Side-chain changes in a minibinder against a CopG-domain protein

The surface covered by this binder was mainly one face of a helix in a bacterial ribbon-helix-helix protein, a CopG domain-containing protein. Along that face, a tryptophan, a methionine, leucines and small alanines formed a hydrophobic strip bordered by charged side chains.

Target sequence: MRETVVWTISLPPKMAETAEALAKLENRSKSELIREALRQYMALREWEQMQAKASLKAQTLGITDESKVEQIIDELRQGQ

Starting minibinder, 76 residues: PSLFEILYRAFLALSVEMRRVLADPAGGEGNLEEMERIARGMQETFRAAGSDDKDAKEFLAFAEEAVEEARELVYP

Predicted structure:
Amino acid sequence: MRETVVWTISLPPKMAETAEALAKLENRSKSELIREALRQYMALREWEQMQAKASLKAQTLGITDESKVEQIIDELRQGQ
Amino acid sequence: PSLFEILYRAFLALSVEMRRVLADPAGGEGNLEEMERIARGMQETFRAAGSDDKDAKEFLAFAEEAVEEARELVYP
């Protein structure tokens, strides 16, 4: 942790108020809250891109039934 | 089922766990462990099949990348 980059941000008053209340509820600083929220958002965006690639490839091969995810999981646990 | 179907179904199971990690990283240790187990199973299944299928390898890569992302979320 030798280097950090500091950002200055402006938030709408209502957003700032809600974020401060949430940070207190979760026992974290504003910086910790924002860092975690940004980390989660970036991970969500990367995951969405990865899922889109996998879904497209499965669609090309004729495998697109997400409604069977729970059944697939049961089959993978063996001995069914 | 084909090797590709088996690996894609495993990836779907892993994706269920990933969604739970994304929704609650602080509580995601169990979900991460399950993702790691699923990914290892996928690797062993691919290896045991002796396949060189490029599409199957791609799903292994997707699973491995997802595990890395989940680990960083659970243990920042």
């Amino acid at each position: 942790m030798r280097e950090t980059v500091v950002w200055t941000i402006s938030l709408p008053p209502k957003m700032a108020e809600t974020a401060e209340a949430l940070a207190k509820l979760e026992n974290r600083s504003k910086s910790e809250l924002i860092r975690e929220a940004l980390r989660q958002y970036m991970a969500l965006r990367e995951w969405e891109q990865m899922q889109a690639k996998a879904s497209l490839k499965a669609q090309t091969l004729g495998i697109t039934d997400e409604s069977k995810v729970e059944q697939i999981i049961d089959e993978l646990r063996q001995g069914q | 089922p084909s090797l590709f179907e088996i690996l894609y179904r495993a990836f779907l199971a892993l994706s269920v766990e990933m969604r739970r990690v994304l929704a609650d990283p602080a509580g995601g240790e169990g979900n991460l462990e399950e993702m790691e187990r699923i990914a290892r199973g996928m690797q062993e299944t691919f290896r045991a099949a002796g396949s060189d299928d490029k599409d199957a390898k791609e799903f292994l890569a997707f699973a491995e990348e997802a595990v890395e992302e989940a680990r960083e979320l659970v243990y920042p």

The binder laid its first and third helices against this strip, roughly from target Arg39 to Ile63, and its first helix also reached toward the target's C-terminal end. All structures were computed rather than measured, and each change in binding reflects how a predictive model rated that variant's interface. Every candidate was made from the baseline, the best design up to that point, which initially was the starting sequence.

The first candidate combined A66I and L73R and was predicted to weaken binding. In the binder's third helix, Ala66 had rested against target Trp47, and Leu73 against target Gln40 and Ala43. The variant could not be placed reliably. A branched isoleucine may have crowded the tryptophan, or arginine may have suited the leucine's site poorly, but the two effects could not be separated.

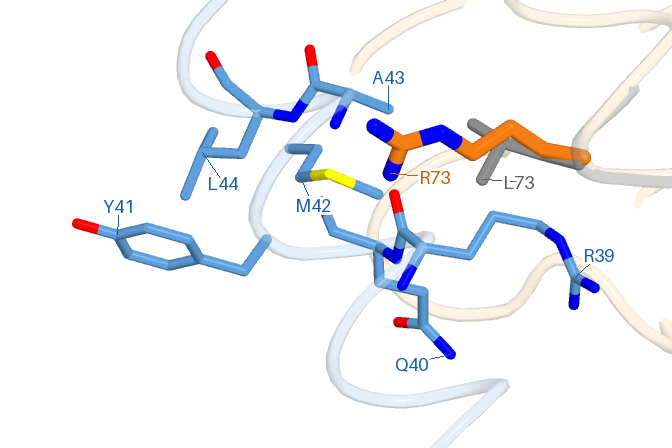
L73R laid onto the baseline pose near target Arg39, Gln40 and Ala43, with the old side chain gray, the new one orange and target residues blue. Each close-up shows one of several predicted models, with close polar atoms joined by dashes; the text follows the consensus of the predictions, so the two can differ.

Y8Q, in the first helix, was disfavored by the calculation. Binder Tyr8 had covered target Ala58 and Ile63, and with glutamine there was no dependable model of the complex. A flexible amide was probably a poor substitute for a broad ring over these nonpolar residues.

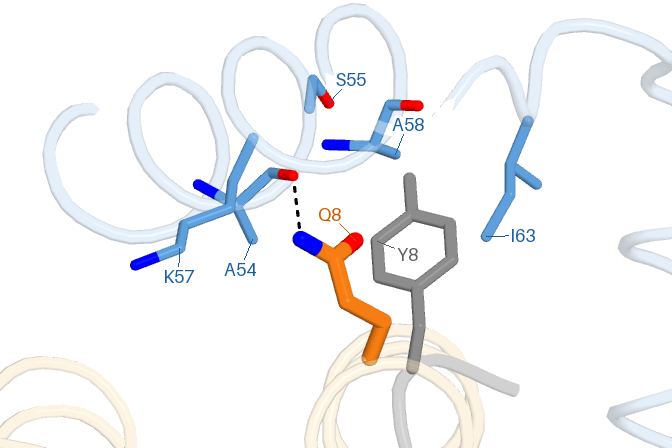
Y8Q beside target Ala54, Ala58 and Ile63.

With L22S and E58D together, the modelled interface deteriorated. Binder Leu22 had nestled among target Ala43, Leu44 and Trp47, while binder Glu58 formed a salt bridge with target Lys57. Serine removed most of a hydrophobic side chain, and aspartate kept the charge but shortened its reach. Either could have contributed, and the new pose was too uncertain to interpret.

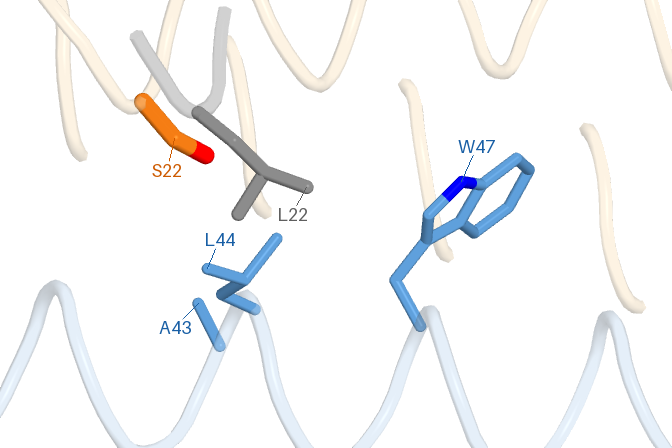
L22S with target Ala43, Leu44 and Trp47.

F11L was predicted to impair binding. The ring of binder Phe11 had extended from the first helix to target Trp47 and Ala54, about two helical turns apart. The leucine variant had no well-defined binding mode, which suggested that hydrophobicity alone was insufficient without the span of an aromatic ring.

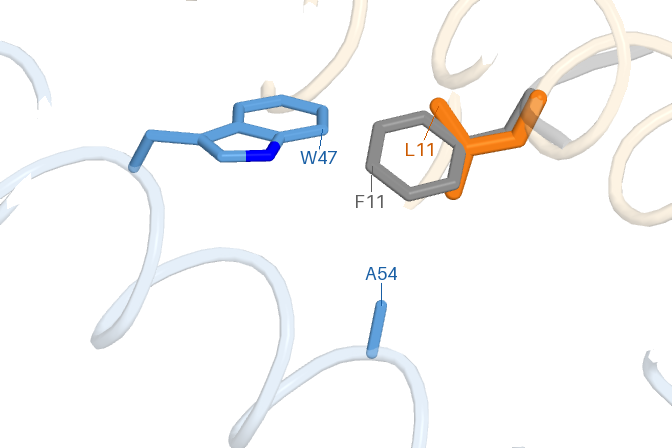
F11L superimposed on the baseline pose, with target Trp47 and Ala54.

The calculation disfavored Y8L. Leucine offered a nonpolar replacement for the tyrosine lying over target Ala58 and Ile63, yet the binder's placement became uncertain. Glutamine's polarity was therefore unlikely to be the whole explanation at this position, and size or shape probably mattered as well.

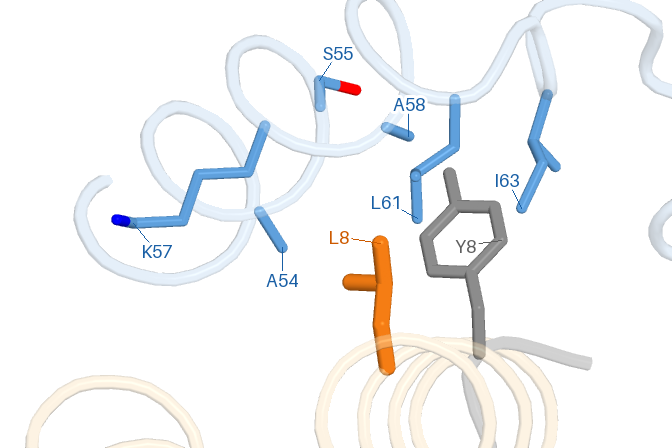
Y8L near target Ala58, Leu61 and Ile63.

V16L left predicted binding about the same and was not kept. Binder Val16, in the first helix, had leaned on target Ile73, whereas leucine only grazed Ile73 and Arg77. The larger side chain brought no firmer packing, and the looser contact carried no evident cost.

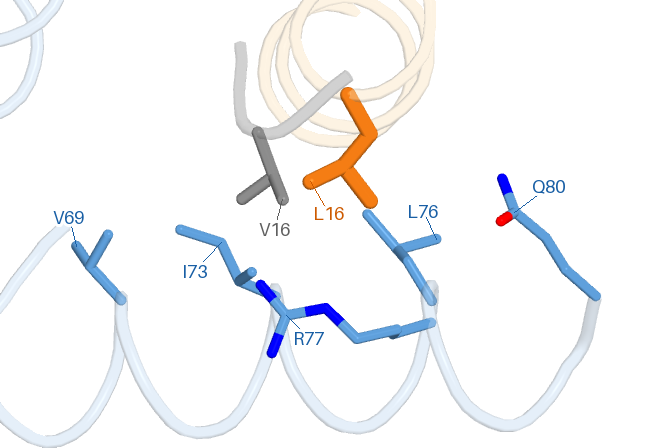
V16L facing target Ile73, Leu76 and Arg77.

L22E was predicted to weaken binding. It put a carboxylate where leucine had met target Ala43, Leu44 and Trp47, and no trustworthy pose emerged. Burying a charge is costly without a compensating partner, so this result, like the earlier pair containing serine, was consistent with a need for a hydrophobic residue here.

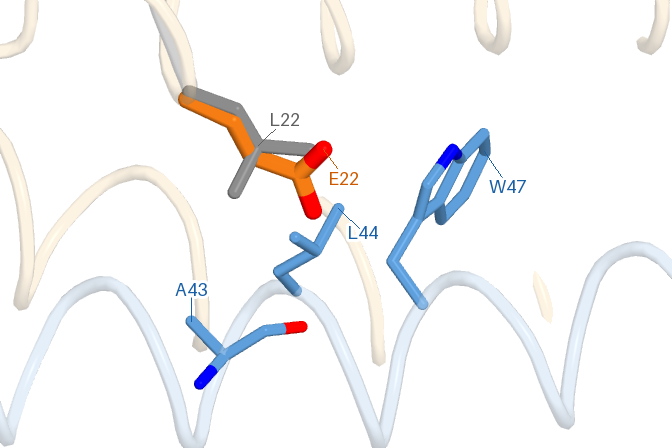
L22E laid onto the baseline pose beside target Ala43, Leu44 and Trp47.

The calculation was essentially indifferent to V16K, so valine stayed. Lysine gave up the contact with target Ile73 and found no steady partner. Elsewhere, binder Tyr8 reached target Ala54, binder Glu34 formed a salt bridge with target Arg77, and binder Arg37 made a backbone hydrogen bond with target Gln80. These gains may have offset the loss, although both substitutions at position 16 suggested that its packing mattered little.

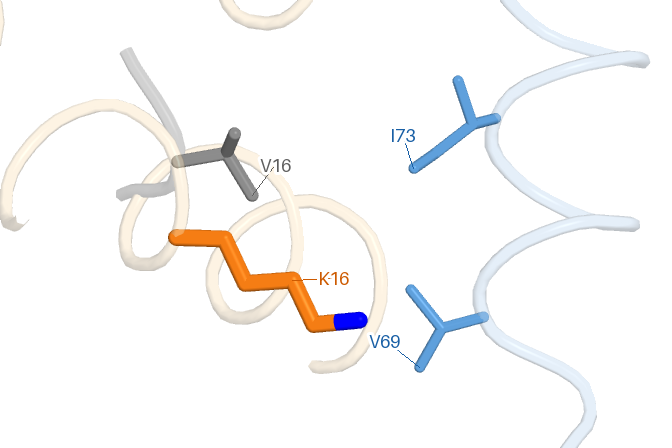
V16K alongside target Val69 and Ile73.

Pairing Y8L with E69K was predicted to impair binding. Binder Glu69, in the third helix, had sat close to the like-charged target Glu46, so lysine could in principle have relieved a repulsion. However, the tyrosine over target Ala58 and Ile63 was gone, and the complex was poorly defined. Since Y8L had been unfavorable alone, the pair revealed little about the charge reversal.

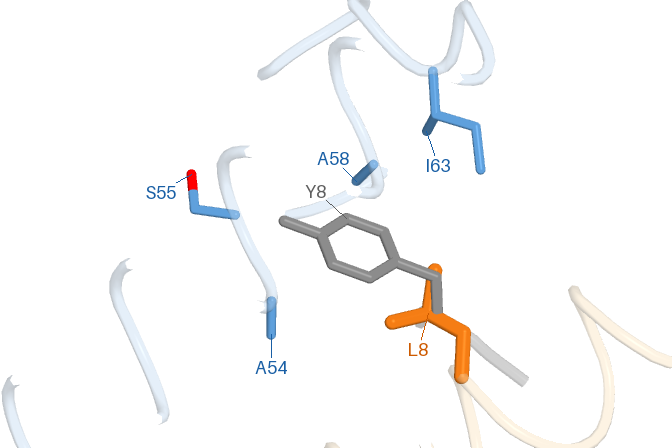
Y8L with target Ala54, Ser55, Ala58 and Ile63.

The modelled interface deteriorated with Y8M. Methionine is long and adaptable, but putting it in place of the ring on target Ala58 and Ile63 left no reliable pose. Polar, branched and flexible nonpolar replacements had now all fallen short, pointing to something particular to tyrosine, most plausibly its flat aromatic surface.

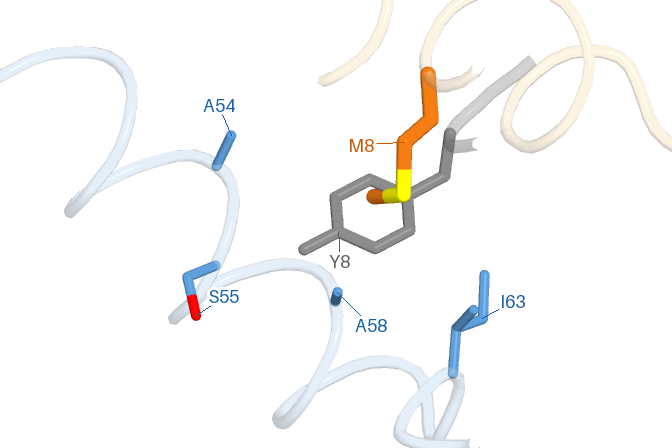
Y8M next to target Ala54, Ala58 and Ile63.

E72D made no appreciable difference to predicted binding and was set aside. Near the end of the binder's third helix, glutamate and aspartate alike only brushed target Arg39, so shortening the side chain had little to disrupt. Binder Leu12 also lost its contact with target Val69, without an apparent penalty.

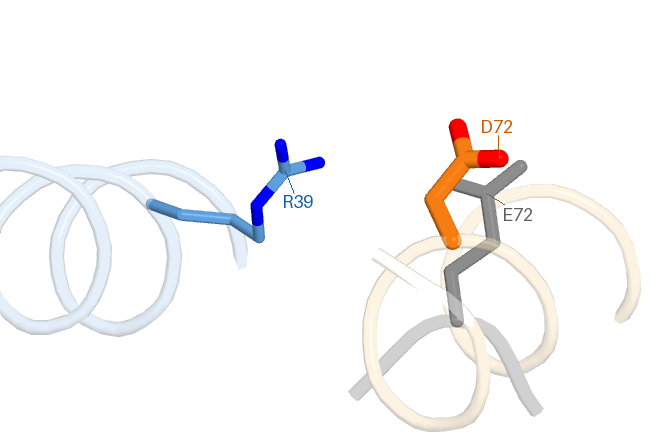
E72D opposite target Arg39.

The candidate carrying D55Y and E65F was disfavored by the calculation. In the third helix, binder Asp55 had lain against target Lys57 and formed a salt bridge with it, while binder Glu65 touched target Met50. With both aromatic residues present, the binder could not be positioned with confidence. Loss of the charge pair was one possible cause, and excess bulk at either site was another.

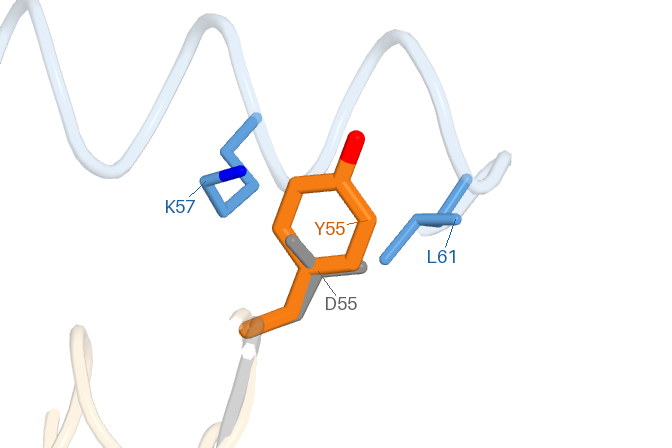
D55Y overlaid on the baseline pose near target Lys57 and Leu61.

R19N was predicted to strengthen binding greatly, and this candidate became the baseline. Binder Arg19, in the first helix, had made only glancing contact with target Trp47 and Gln51. Asparagine formed a hydrogen bond to Trp47. An amide oxygen can accept a bond from the indole NH, and the short side chain probably added a precise polar anchor to a ring already surrounded by binder packing.

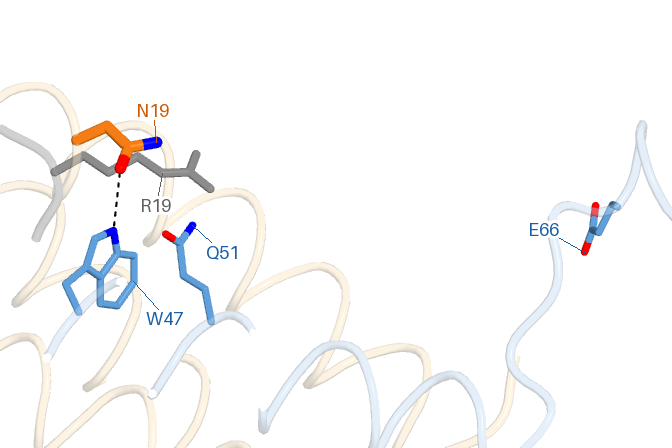
R19N with target Trp47, Gln51 and Glu66.

On that new baseline, F62L left the modelled interface about as good as before and was not adopted. From the binder's third helix, leucine met target Met50, Lys53 and Ala54 just as phenylalanine had, and binder Tyr8 gained contact with Ala54. Unlike position 11, this site seemed content with an aliphatic side chain.

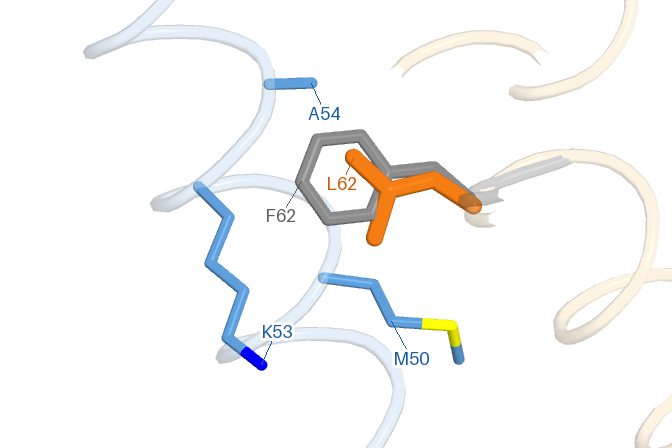
F62L near target Met50, Lys53 and Ala54, with the old binder laid onto the new pose.

N19G was predicted to weaken binding sharply. Glycine removed the side chain that had hydrogen-bonded to target Trp47, and the binding mode became uncertain. This supported the importance of that bond, although glycine may also have destabilized the binder's helix. Asn19 was retained.

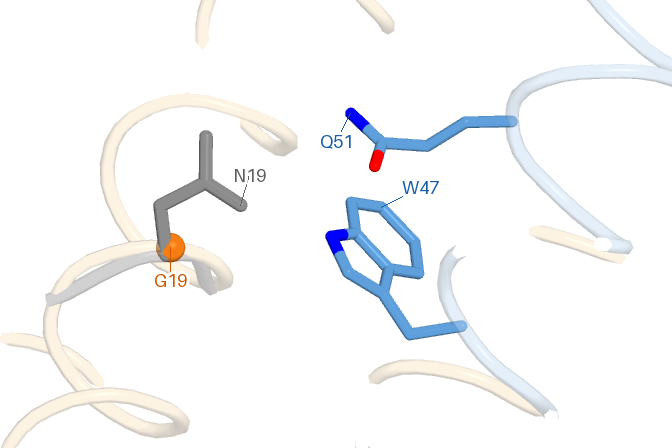
N19G placed on the baseline pose beside target Trp47 and Gln51.

E65R and E69L together were predicted to improve binding, and both were carried forward. Binder Arg65 kept the old contact with target Met50 and added a salt bridge to target Glu46. Binder Glu69 had touched target Ala43 while holding its negative charge near Glu46, whereas leucine packed against both. Binder Tyr8 and Pro76 also gained contacts with target Ala54 and Arg39, respectively, while binder Phe59 lost target Ala58. Exchanging repulsion for attraction around Glu46 was a plausible explanation, but neither mutation was tested alone.

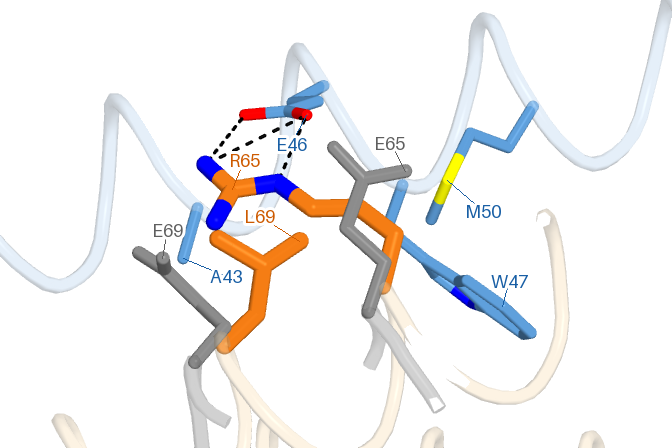
E65R and E69L with target Ala43, Glu46, Trp47 and Met50.

With F4M and A66W, the modelled interface deteriorated severely. Binder Phe4, early in the first helix, had covered target Leu61, and binder Ala66 had sat directly against target Trp47. No convincing pose remained. A tryptophan may not have fitted where a methyl group already reached the target, though losing the phenylalanine ring could also have been responsible.

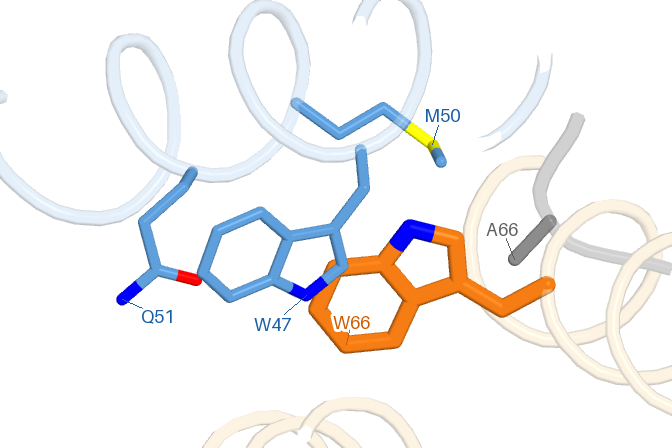
A66W beside target Trp47, Met50 and Gln51.

F11W was roughly neutral in the calculation, and the baseline kept phenylalanine. The larger ring preserved the contacts with target Trp47 and Ala54 and extended to Met50 and Gln51. Binder Glu5 gained a salt bridge to target Lys68, but binder Tyr8 lost target Ala54 and binder Phe59 lost target Leu61. The gains and losses may have cancelled. Taken with the leucine result, this suggested that position 11 needed an aromatic ring but drew no benefit from a bigger one.

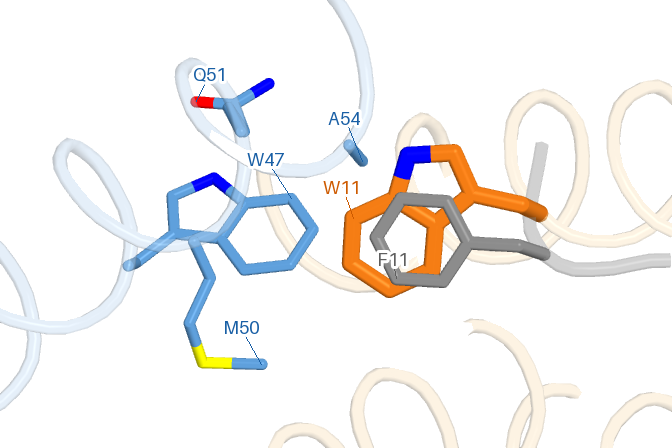
F11W among target Trp47, Met50, Gln51 and Ala54.

F59L was favored by the calculation and joined the baseline. Binder Phe59, in the third helix, had contacted target Ala54, Lys57 and Leu61, whereas leucine scarcely reached Ala54. In the first helix, binder Phe4 gained target Lys57 and Ala58, and binder Tyr8 gained target Ser55. Meanwhile, binder Asp55 lost target Leu61, binder Phe62 lost target Ala54, and the salt bridge from binder Glu58 to target Lys57 disappeared. The smaller residue may have let the first helix settle closer, but the contacts alone did not clearly explain the gain.

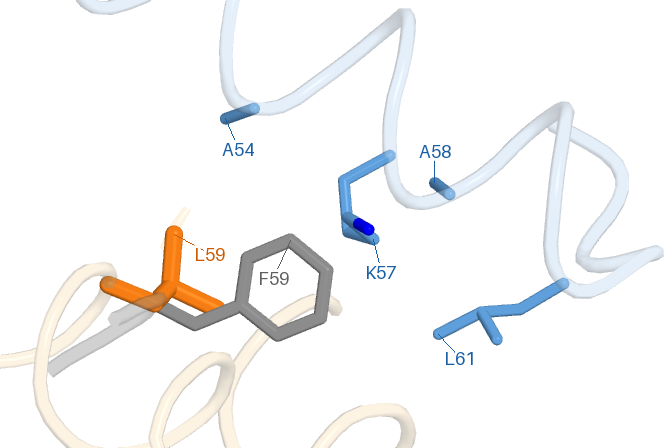
F59L near target Ala54, Lys57, Ala58 and Leu61.

The best design overall carried R19N, F59L, E65R and E69L. Its interface was modelled with confidence, and it was predicted to bind far better than the starting design.

Final sequence: PSLFEILYRAFLALSVEMNRVLADPAGGEGNLEEMERIARGMQETFRAAGSDDKDAKELLAFAERAVELARELVYP

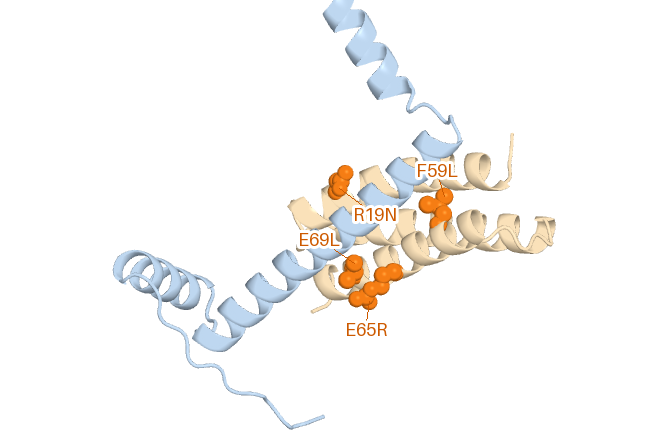
The whole final complex, with the target pale blue, the binder pale orange and the side chains that differ from the start as orange spheres.

Against this target, the predictions favored a binder organized around target Trp47. Binder Phe11, Leu14, Ser15, Met18, Leu22 and Ala66 packed around that residue, and Asn19 supplied a hydrogen bond, faring far better than arginine or glycine. Position 11 did best with an aromatic ring, either phenylalanine or tryptophan, and position 22 with hydrophobic leucine over target Ala43 and Leu44. Farther along the strip, binder Tyr8 covered target Ala54, Ser55 and Ala58 and outperformed every replacement tried, while binder Phe4 extended the cover to target Leu61 and Ile63. Aromatic bulk was not preferred everywhere, since leucine was adequate at binder position 62 and better at 59.

Along the charged border, the calculations favored the combination of binder Arg65 and Leu69 over glutamates beside target Glu46. The best design also retained binder Asp55 opposite target Lys57, and binder Leu73 against target Arg39, Gln40 and Ala43. Binder positions 16 and 72 tolerated the changes tried but offered no predicted gain. The clearest things to avoid were nonaromatic residues at binder positions 8 and 11, a negative charge at 22 and glycine at 19. Enlarging Ala66 also looked unfavorable, though it was only tested alongside other mutations, so a small side chain remained the cautious choice against the target's tryptophan.